Mutations at the interface of a nanobody with a bacterial FeoA family protein

The starting design is a 125-residue nanobody (VHH) that sits mainly against the strands of a bacterial FeoA family protein, using its framework as well as all three CDR loops. Nothing here has been tested experimentally: structures and outcomes alike are model-based predictions.

Target sequence: MKKLNELQAGNVGKVQSIGGDVHFQSRITSIGLTPGSIVEIVQNKRKRPLLIYSRDSLIAINRKDAELIEMKGN

Starting nanobody sequence: QVQLQESGGGLVQPGGSLRLSCAASGFTFSDSEMSWVRQAPGEGREWVSYINPDGDRTYYADSVKGRFTIARDNVKNTLYLLMDSLKSDDTAVYYCARLGPDGYSVSVDELFDVWGQGTQVTVSS

The two are predicted to dock like this:
């Protein structure tokens, strides 16, 4: 089981669950990420937000937040 | 000085085509992630397209997939947006934007640290 921030640029994965508290979960859901969402990693470089492509949108997630998003294994 | 300058906007009929250009200066363009962002009258900014530094990975908003193509020329330090099959819904000011190195926000306005002044595209019969 990998976290969202552990995927490399070009990897595609499916969100399994979103952790954190209610405020975090509400914020992540409001930008379009829910369990079952298909995500492609656009950029994953140190000191920068994780950029992902999901539901035809470019989304930036800070690294601490990405650690709370579990990705489904192949 | 770091600058982005868009050009190529104008008035076109539905179904028409335009090519937008964005000249970059004052920074290493070939190391930068770039996007086009647009803003229709009375609306917020909408991300349109992204291209990585090498130009081999591109992404598009659903509203423009299959009709728009982002491209870059790292020798000329120029970003392009080729727009085909234009619709009235594409009417907007189009901005060239550089992805910032320190963005920790999901806001489009905070993802990009350098913006051009924009070029108007109007699709009307």
């Amino acid at each position: 089981m990998k976290k969202l921030n552990e995927l490399q640029a070009g990897n595609v994965g499916k969100v399994q669950s979103i952790g954190g508290d209610v405020h975090f979960q509400s914020r992540i859901t409001s930008i379009g990420l829910t369990p079952g969402s298909i995500v492609e990693i656009v950029q994953n470089k140190r000191k920068r937000p994780l950029l992902i492509y999901s539901r035809d949108s470019l989304i930036a997630i800070n690294r601490k937040d990405a650690e709370l998003i579990e990705m489904k294994g192949n | 000085q770091v600058q982005l300058q868009e050009s190529g906007g104008g008035l076109v009929q539905p179904g028409g085509s335009l090519r937008l250009s964005c000249a970059a200066s004052g920074f290493t363009f070939s190391d930068s992630e770039m996007s086009w962002v647009r803003q229709a009258p009375g609306e917020g900014r909408e991300w349109v397209s992204y291209i990585n530094p090498d130009g081999d990975r591109t992404y598009y908003a659903d509203s423009v997939k299959g009709r728009f193509t982002i491209a870059r020329d790292n020798v000329k330090n120029t970003l392009y947006l080729l727009m085909d099959s234009l619709k009235s819904d594409d009417t907007a000011v189009y901005y060239c934007a550089r992805l910032g190195p320190d963005g920790y926000s999901v806001s489009v306005d905070e993802l990009f640290d350098v913006w051009g002044q924009g070029t108007q595209v109007t699709v009307s019969s």

Numbering is sequential along each chain and follows no antibody scheme. The nanobody's Trp47, Tyr50 and Tyr59 cover a largely hydrophobic patch formed by target Val42, Tyr53 and Leu58. Around it, nanobody Glu33 bonds to target Gln43 and Arg48, nanobody Arg57 to the backbone of target Val42, and nanobody Lys65 to target Tyr53 and Asp56. From CDR3, Leu99, Tyr104 and Leu111 rest on the target's Leu51, Asn62 and Ala60, respectively.

Serine in place of Asp102, in CDR3, is likely a setback. The aspartate only grazes target Lys47, yet without it the nanobody cannot be placed reliably on the target. Its negative charge may help near the lysine, or it may support the shape of the loop, but so faint a contact settles neither idea. The starting design is kept.

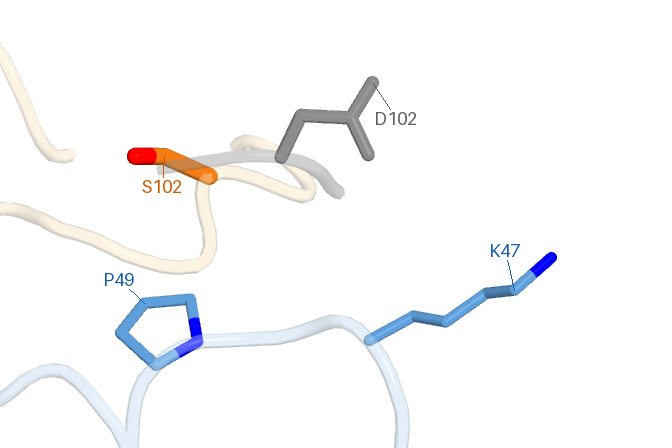
Serine (orange) in place of Asp102 (gray), laid onto the earlier design's pose, with target Lys47 and Pro49 (blue). Throughout, dashed lines are the polar contacts of just the one model drawn; the discussion ignores those that don't recur across predictions.

With alanine in place of Leu99, in CDR3, the nanobody is expected to bind less tightly. The leucine lies against target Leu51, whereas the variant has no dependable binding position. A methyl group is probably too short to maintain this hydrophobic contact, and leucine stays.

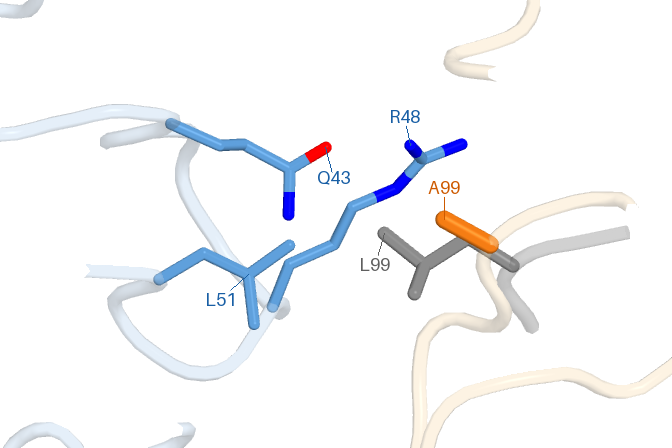
Alanine in place of Leu99, with target Gln43, Arg48 and Leu51.

The predicted affinity of the variant with tryptophan in place of Gly103, in CDR3, comes out behind that of the starting design. The glycine brushes target Arg48 and Pro49, and with tryptophan the arrangement of the complex becomes uncertain. The loop may lack room for a large ring, or need the backbone freedom of glycine, which is retained.

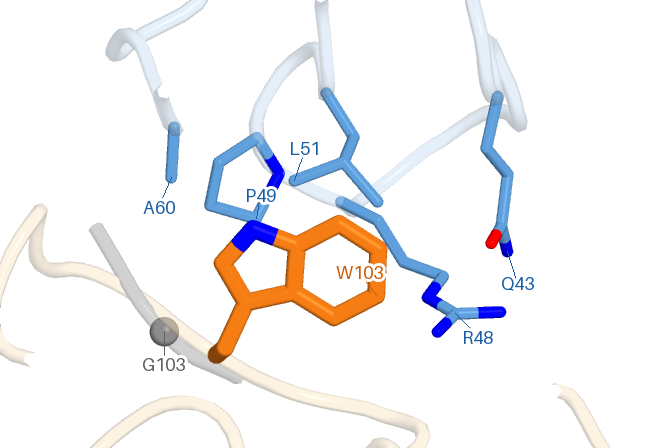
Tryptophan in place of Gly103, with target Gln43, Arg48, Pro49, Leu51 and Ala60.

With isoleucine in place of Tyr50, in CDR2, the modelled complex seems more tightly bound. Tyrosine contacts target Val42 and Leu58, while isoleucine keeps only Leu58. Elsewhere, nanobody Arg57 settles against target Ala9, and nanobody Glu33 loses its salt bridge to target Arg48. A smaller aliphatic side chain may let CDR2 seat more comfortably on the hydrophobic patch. This variant becomes the best design so far.

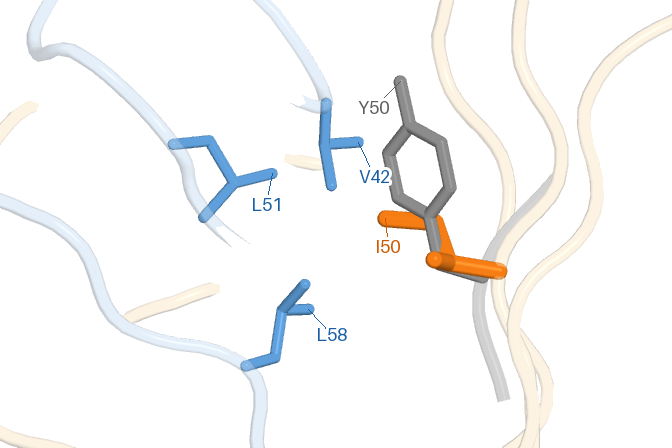
Isoleucine in place of Tyr50, with target Val42, Leu51 and Leu58.

Glutamine in place of Glu33, within CDR1, is predicted to strongly disfavor binding. The glutamate lies against target Gln43 and hydrogen-bonds to it, but the variant finds no convincing placement. Because the side chains are nearly the same shape, the likely cause is the loss of negative charge near target Lys45 and Arg48, even though the best design so far has no salt bridge there. Glutamate stays.

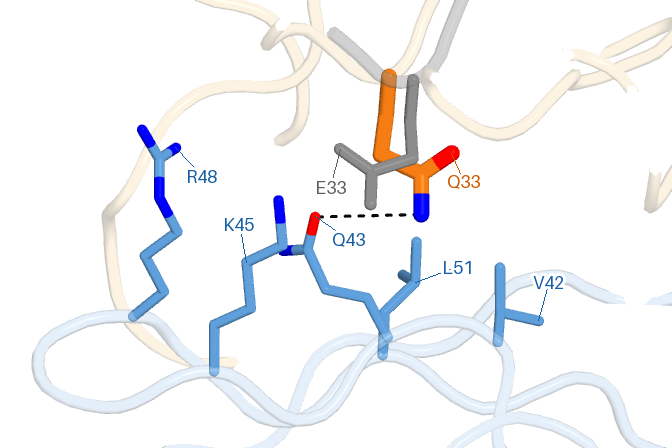
Glutamine in place of Glu33, with target Val42, Gln43, Lys45, Arg48 and Leu51.

Phenylalanine in place of the same Glu33 is likely a wash. The hydrogen bond to target Gln43 disappears, but the ring spreads over target Val42 and Gln43, and nanobody Lys65 gains packing against target Asp56. The added surface contact may repay the lost polar interactions in a way that glutamine cannot. The mutation is not carried forward.

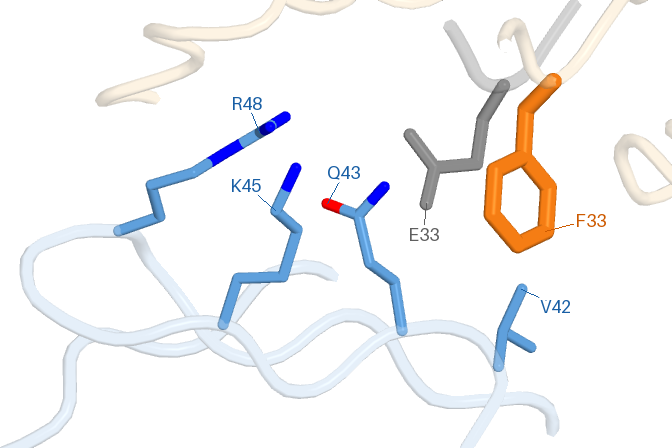
Phenylalanine in place of Glu33, with target Val42, Gln43, Lys45 and Arg48.

With serine in place of Tyr104, in CDR3, the nanobody is expected to bind more tightly. In the best design so far, the tyrosine only skims target Ala60, and serine is similarly marginal against target Pro49. However, nanobody Glu33 regains its salt bridge to target Arg48. Removing a bulky, underused ring may allow neighboring parts of the interface to close up. Ser104 is carried forward with Ile50.

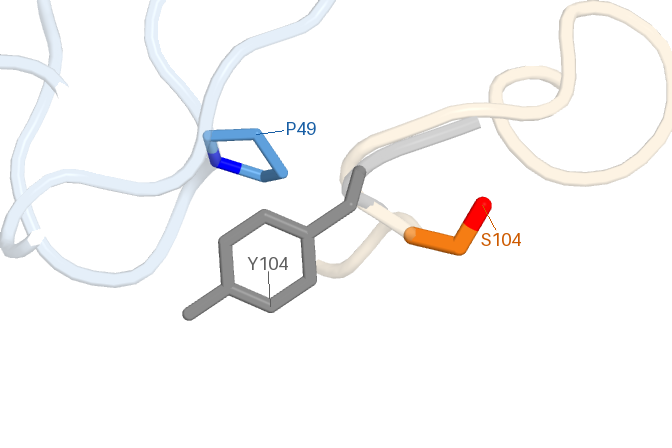
Serine in place of Tyr104, with the earlier nanobody laid onto the new pose and target Pro49 drawn.

The computed affinity of the variant with threonine in place of Glu33, in CDR1, falls far behind that of the best design so far. Glutamate now forms salt bridges with target Lys45 and Arg48, besides packing against and hydrogen-bonding to target Gln43. Threonine preserves only the hydrogen bond. Taken with glutamine and phenylalanine, this suggests that the position needs either a negative charge or a broad packing surface. Glutamate is retained.

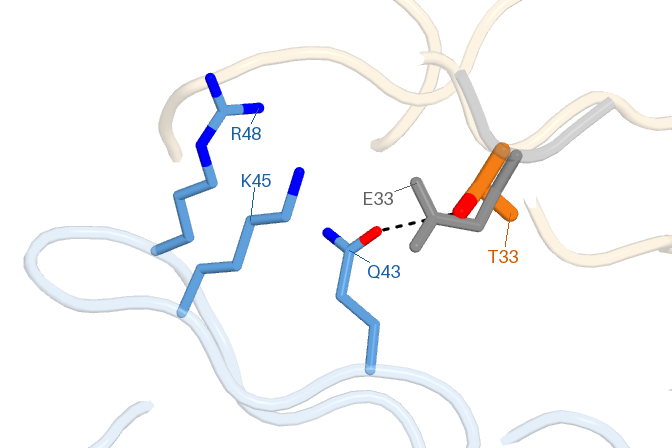
Threonine in place of Glu33, with target Gln43, Lys45 and Arg48.

With asparagine in place of Tyr59, in CDR2, the modelled complex seems more loosely bound. Tyrosine spans target Glu40, Val42 and Tyr53 and hydrogen-bonds to that glutamate, whereas asparagine reaches only Val42. Nanobody Glu33, Trp47 and Ile50 also lose contact with target Lys45, Ser57 and Leu58, respectively. New hydrogen bonds, from nanobody Asp62 to target Tyr53 and nanobody Ser105 to target Asn62, apparently do not compensate, and tyrosine stays.

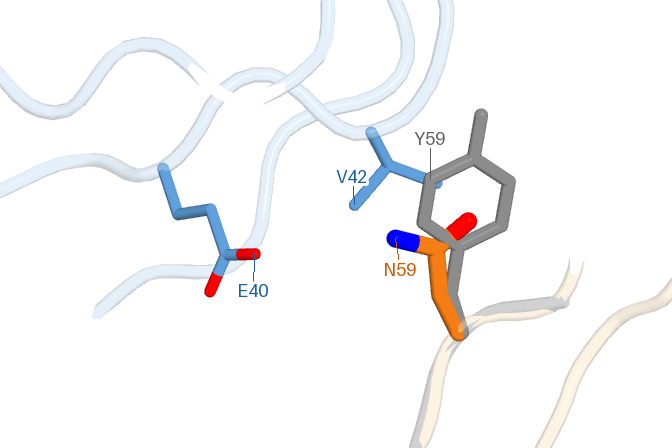
Asparagine in place of Tyr59, with the earlier nanobody laid onto the new pose and target Glu40 and Val42 drawn.

Isoleucine in place of the same Tyr59 is computed to weigh heavily against binding. No trustworthy arrangement of the complex emerges. Isoleucine is hydrophobic but cannot hydrogen-bond to target Glu40, and like asparagine it lacks the long, flat ring. Both results suggest that this site favors the combined reach, packing and hydroxyl of tyrosine, which is kept.

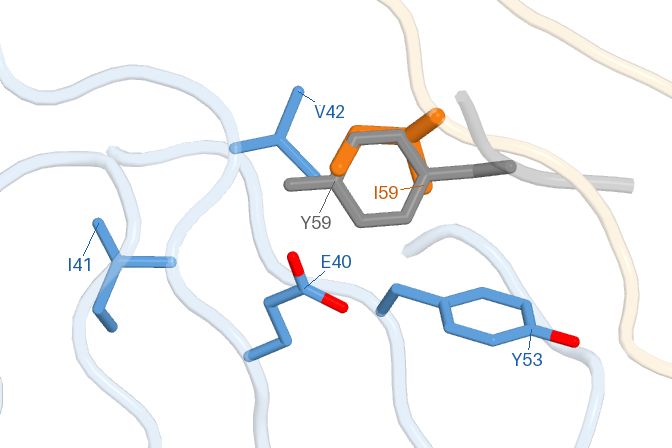
Isoleucine in place of Tyr59, with target Glu40, Ile41, Val42 and Tyr53.

Asparagine in place of Val106, in CDR3, is likely a large improvement. Valine hardly meets target Ala60, while asparagine rests on target Ile31, in a helix, and hydrogen-bonds to its backbone. Nanobody Pro101 now lies against target Pro49 and Ala60, and the backbone of nanobody Asp31 bonds to target Lys45, although nanobody Glu33 gives up target Arg48. The amide seems to anchor CDR3 to a backbone group that valine cannot bond with. Asn106 joins Ile50 and Ser104 in the best design so far.

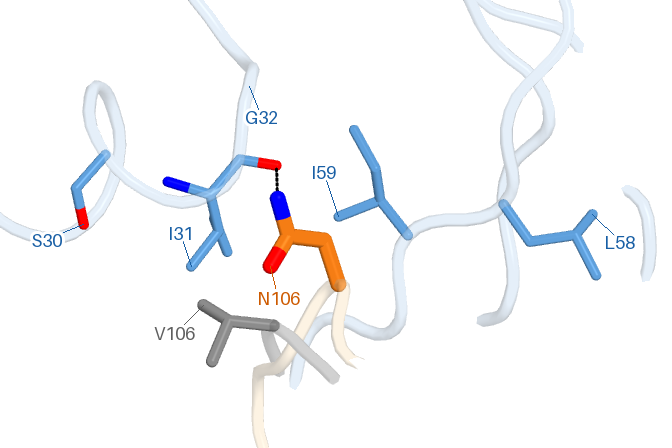
Asparagine in place of Val106, with the earlier nanobody laid onto the new pose and target Ser30, Ile31, Gly32, Leu58 and Ile59 drawn.

With phenylalanine in place of Ser104, the nanobody is expected to bind much less tightly. In the best design so far, this serine hydrogen-bonds to target Asp65 and the backbone of target Asn62. Phenylalanine trades those bonds for packing against target Arg27, Ile28, Ile31 and Ile61, and nanobody Pro101 loses its hold on target Pro49 and Ala60. As with the original tyrosine, a large ring here may keep CDR3 from seating well. Serine stays.

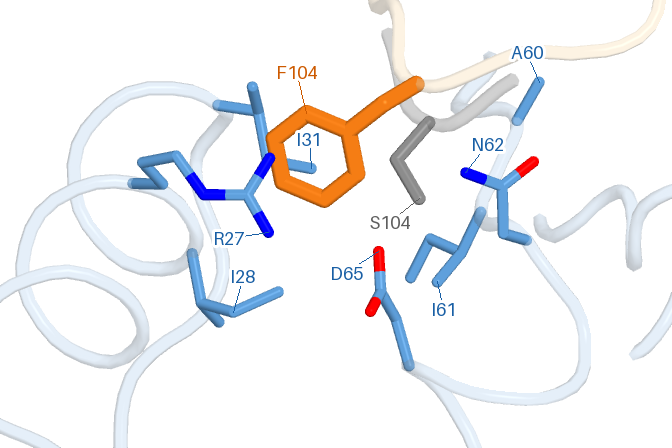
Phenylalanine in place of Ser104, with target Arg27, Ile28, Ile31, Ala60, Ile61, Asn62 and Asp65.

The predicted affinity of the variant with leucine in place of Pro101, in CDR3, comes out far behind that of the best design so far. Proline sits against target Pro49 and Ala60, while leucine keeps Pro49 but exchanges Ala60 for target Leu51. The longer side chain may fit this surface poorly, and the loop loses the backbone restraint of proline. The mutation is dropped.

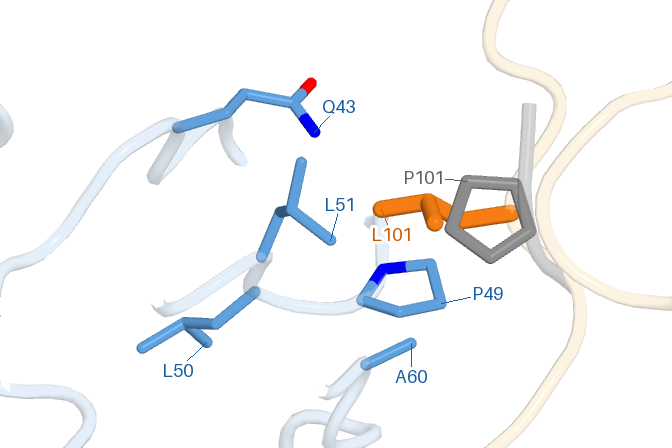
Leucine in place of Pro101, with target Gln43, Pro49, Leu50, Leu51 and Ala60.

With isoleucine in place of the same Pro101, the modelled complex seems more loosely bound. Isoleucine retains the contacts with target Pro49 and Ala60, which may be why it costs less than leucine, but nanobody Leu111 comes away from that alanine. Both substitutions point to a role for the compact, rigid ring of proline, which remains.

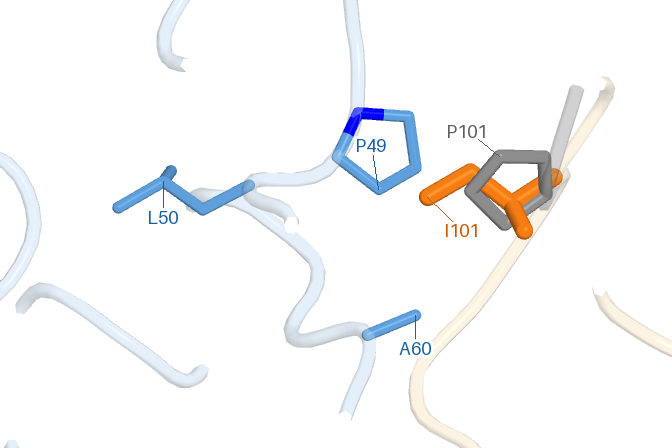
Isoleucine in place of Pro101, with target Pro49, Leu50 and Ala60.

Tyrosine in place of Arg57, within CDR2, is predicted to disfavor binding sharply. Arginine runs along target Ala9 and Gly10 and hydrogen-bonds to the backbone of target Val42, whereas tyrosine makes only glancing contact there. Among other shifts, nanobody Asp31 and Glu33 switch from target Lys45 to target Arg48. A stiff ring probably cannot follow this surface and reach the backbone as the flexible arginine does. Arginine is kept.

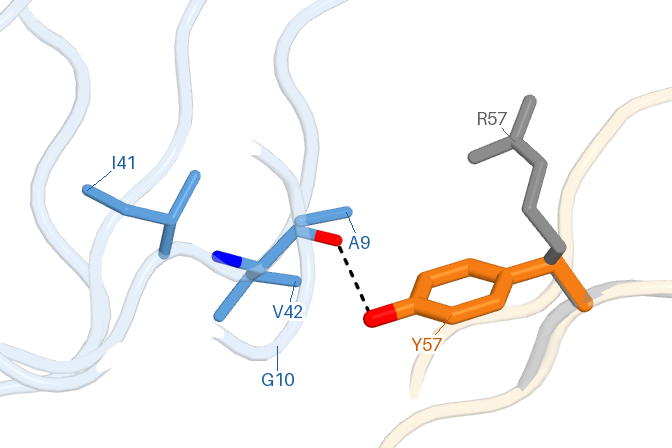
Tyrosine in place of Arg57, with the earlier nanobody laid onto the new pose and target Ala9, Gly10, Ile41 and Val42 drawn.

Valine in place of Leu111, in CDR3, is likely a major setback. Leucine bridges target Leu58 and Ala60, while valine meets target Leu51 instead. Nanobody Pro101 and Asp31 lose their contacts too, although nanobody Glu33 recovers its salt bridge to target Arg48. The shorter side chain appears to unsettle the packing of CDR3 against the strands, and leucine stays.

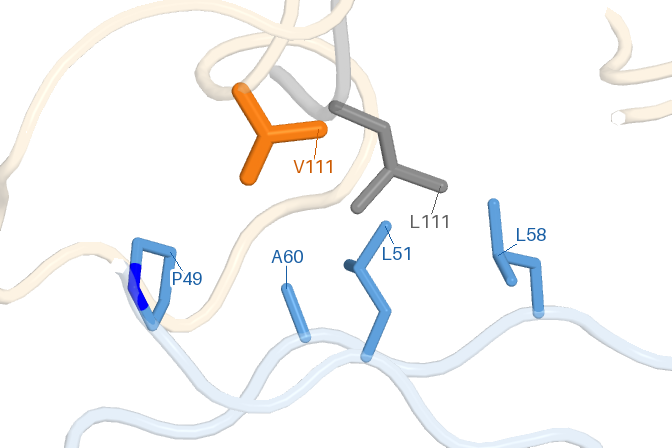
Valine in place of Leu111, with target Pro49, Leu51, Leu58 and Ala60.

The best design overall carries isoleucine in place of Tyr50, serine in place of Tyr104 and asparagine in place of Val106. It is predicted to bind far better than the starting design, and its interface is modelled with confidence.

Final nanobody sequence: QVQLQESGGGLVQPGGSLRLSCAASGFTFSDSEMSWVRQAPGEGREWVSIINPDGDRTYYADSVKGRFTIARDNVKNTLYLLMDSLKSDDTAVYYCARLGPDGSSNSVDELFDVWGQGTQVTVSS

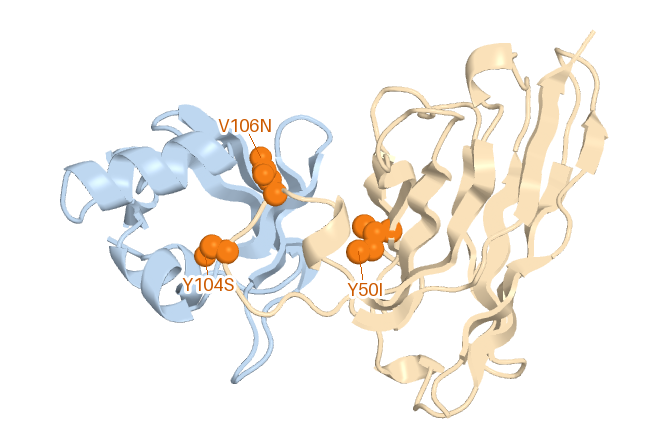
The whole final complex, with the target in pale blue, the nanobody in pale orange and the side chains that differ from the start as orange spheres.

The predictions favor a binder that covers the target's hydrophobic strand surface with closely fitted side chains. On the nanobody, that means Trp47 and Tyr59 over target Tyr53, an aliphatic Ile50 against target Leu58, leucines at 99 and 111 reaching target Leu51, Leu58 and Ala60, and a compact Pro101 beside target Pro49.

Around that surface they favor polar anchors, often to the target's backbone. Nanobody Arg57, Ser104 and Asn106 bond to the main chain of target Val42, Asn62 and Ile31, respectively, and nanobody Ser105 pairs backbone to backbone with target Ala60. Nanobody Glu33 complements target Lys45, though phenylalanine does about as well in an earlier design. Framework Tyr60 and Lys65 hold target Tyr53, but no variant probes their importance.

On the nanobody, the predictions argue against large rings at 57, 103 and 104, neutral polar residues at 33, smaller side chains at 59, 99 and 111, and replacement of Pro101 or Asp102. In CDR3 positions 104 and 106, they favor small polar side chains that can hydrogen-bond to the target over hydrophobic ones.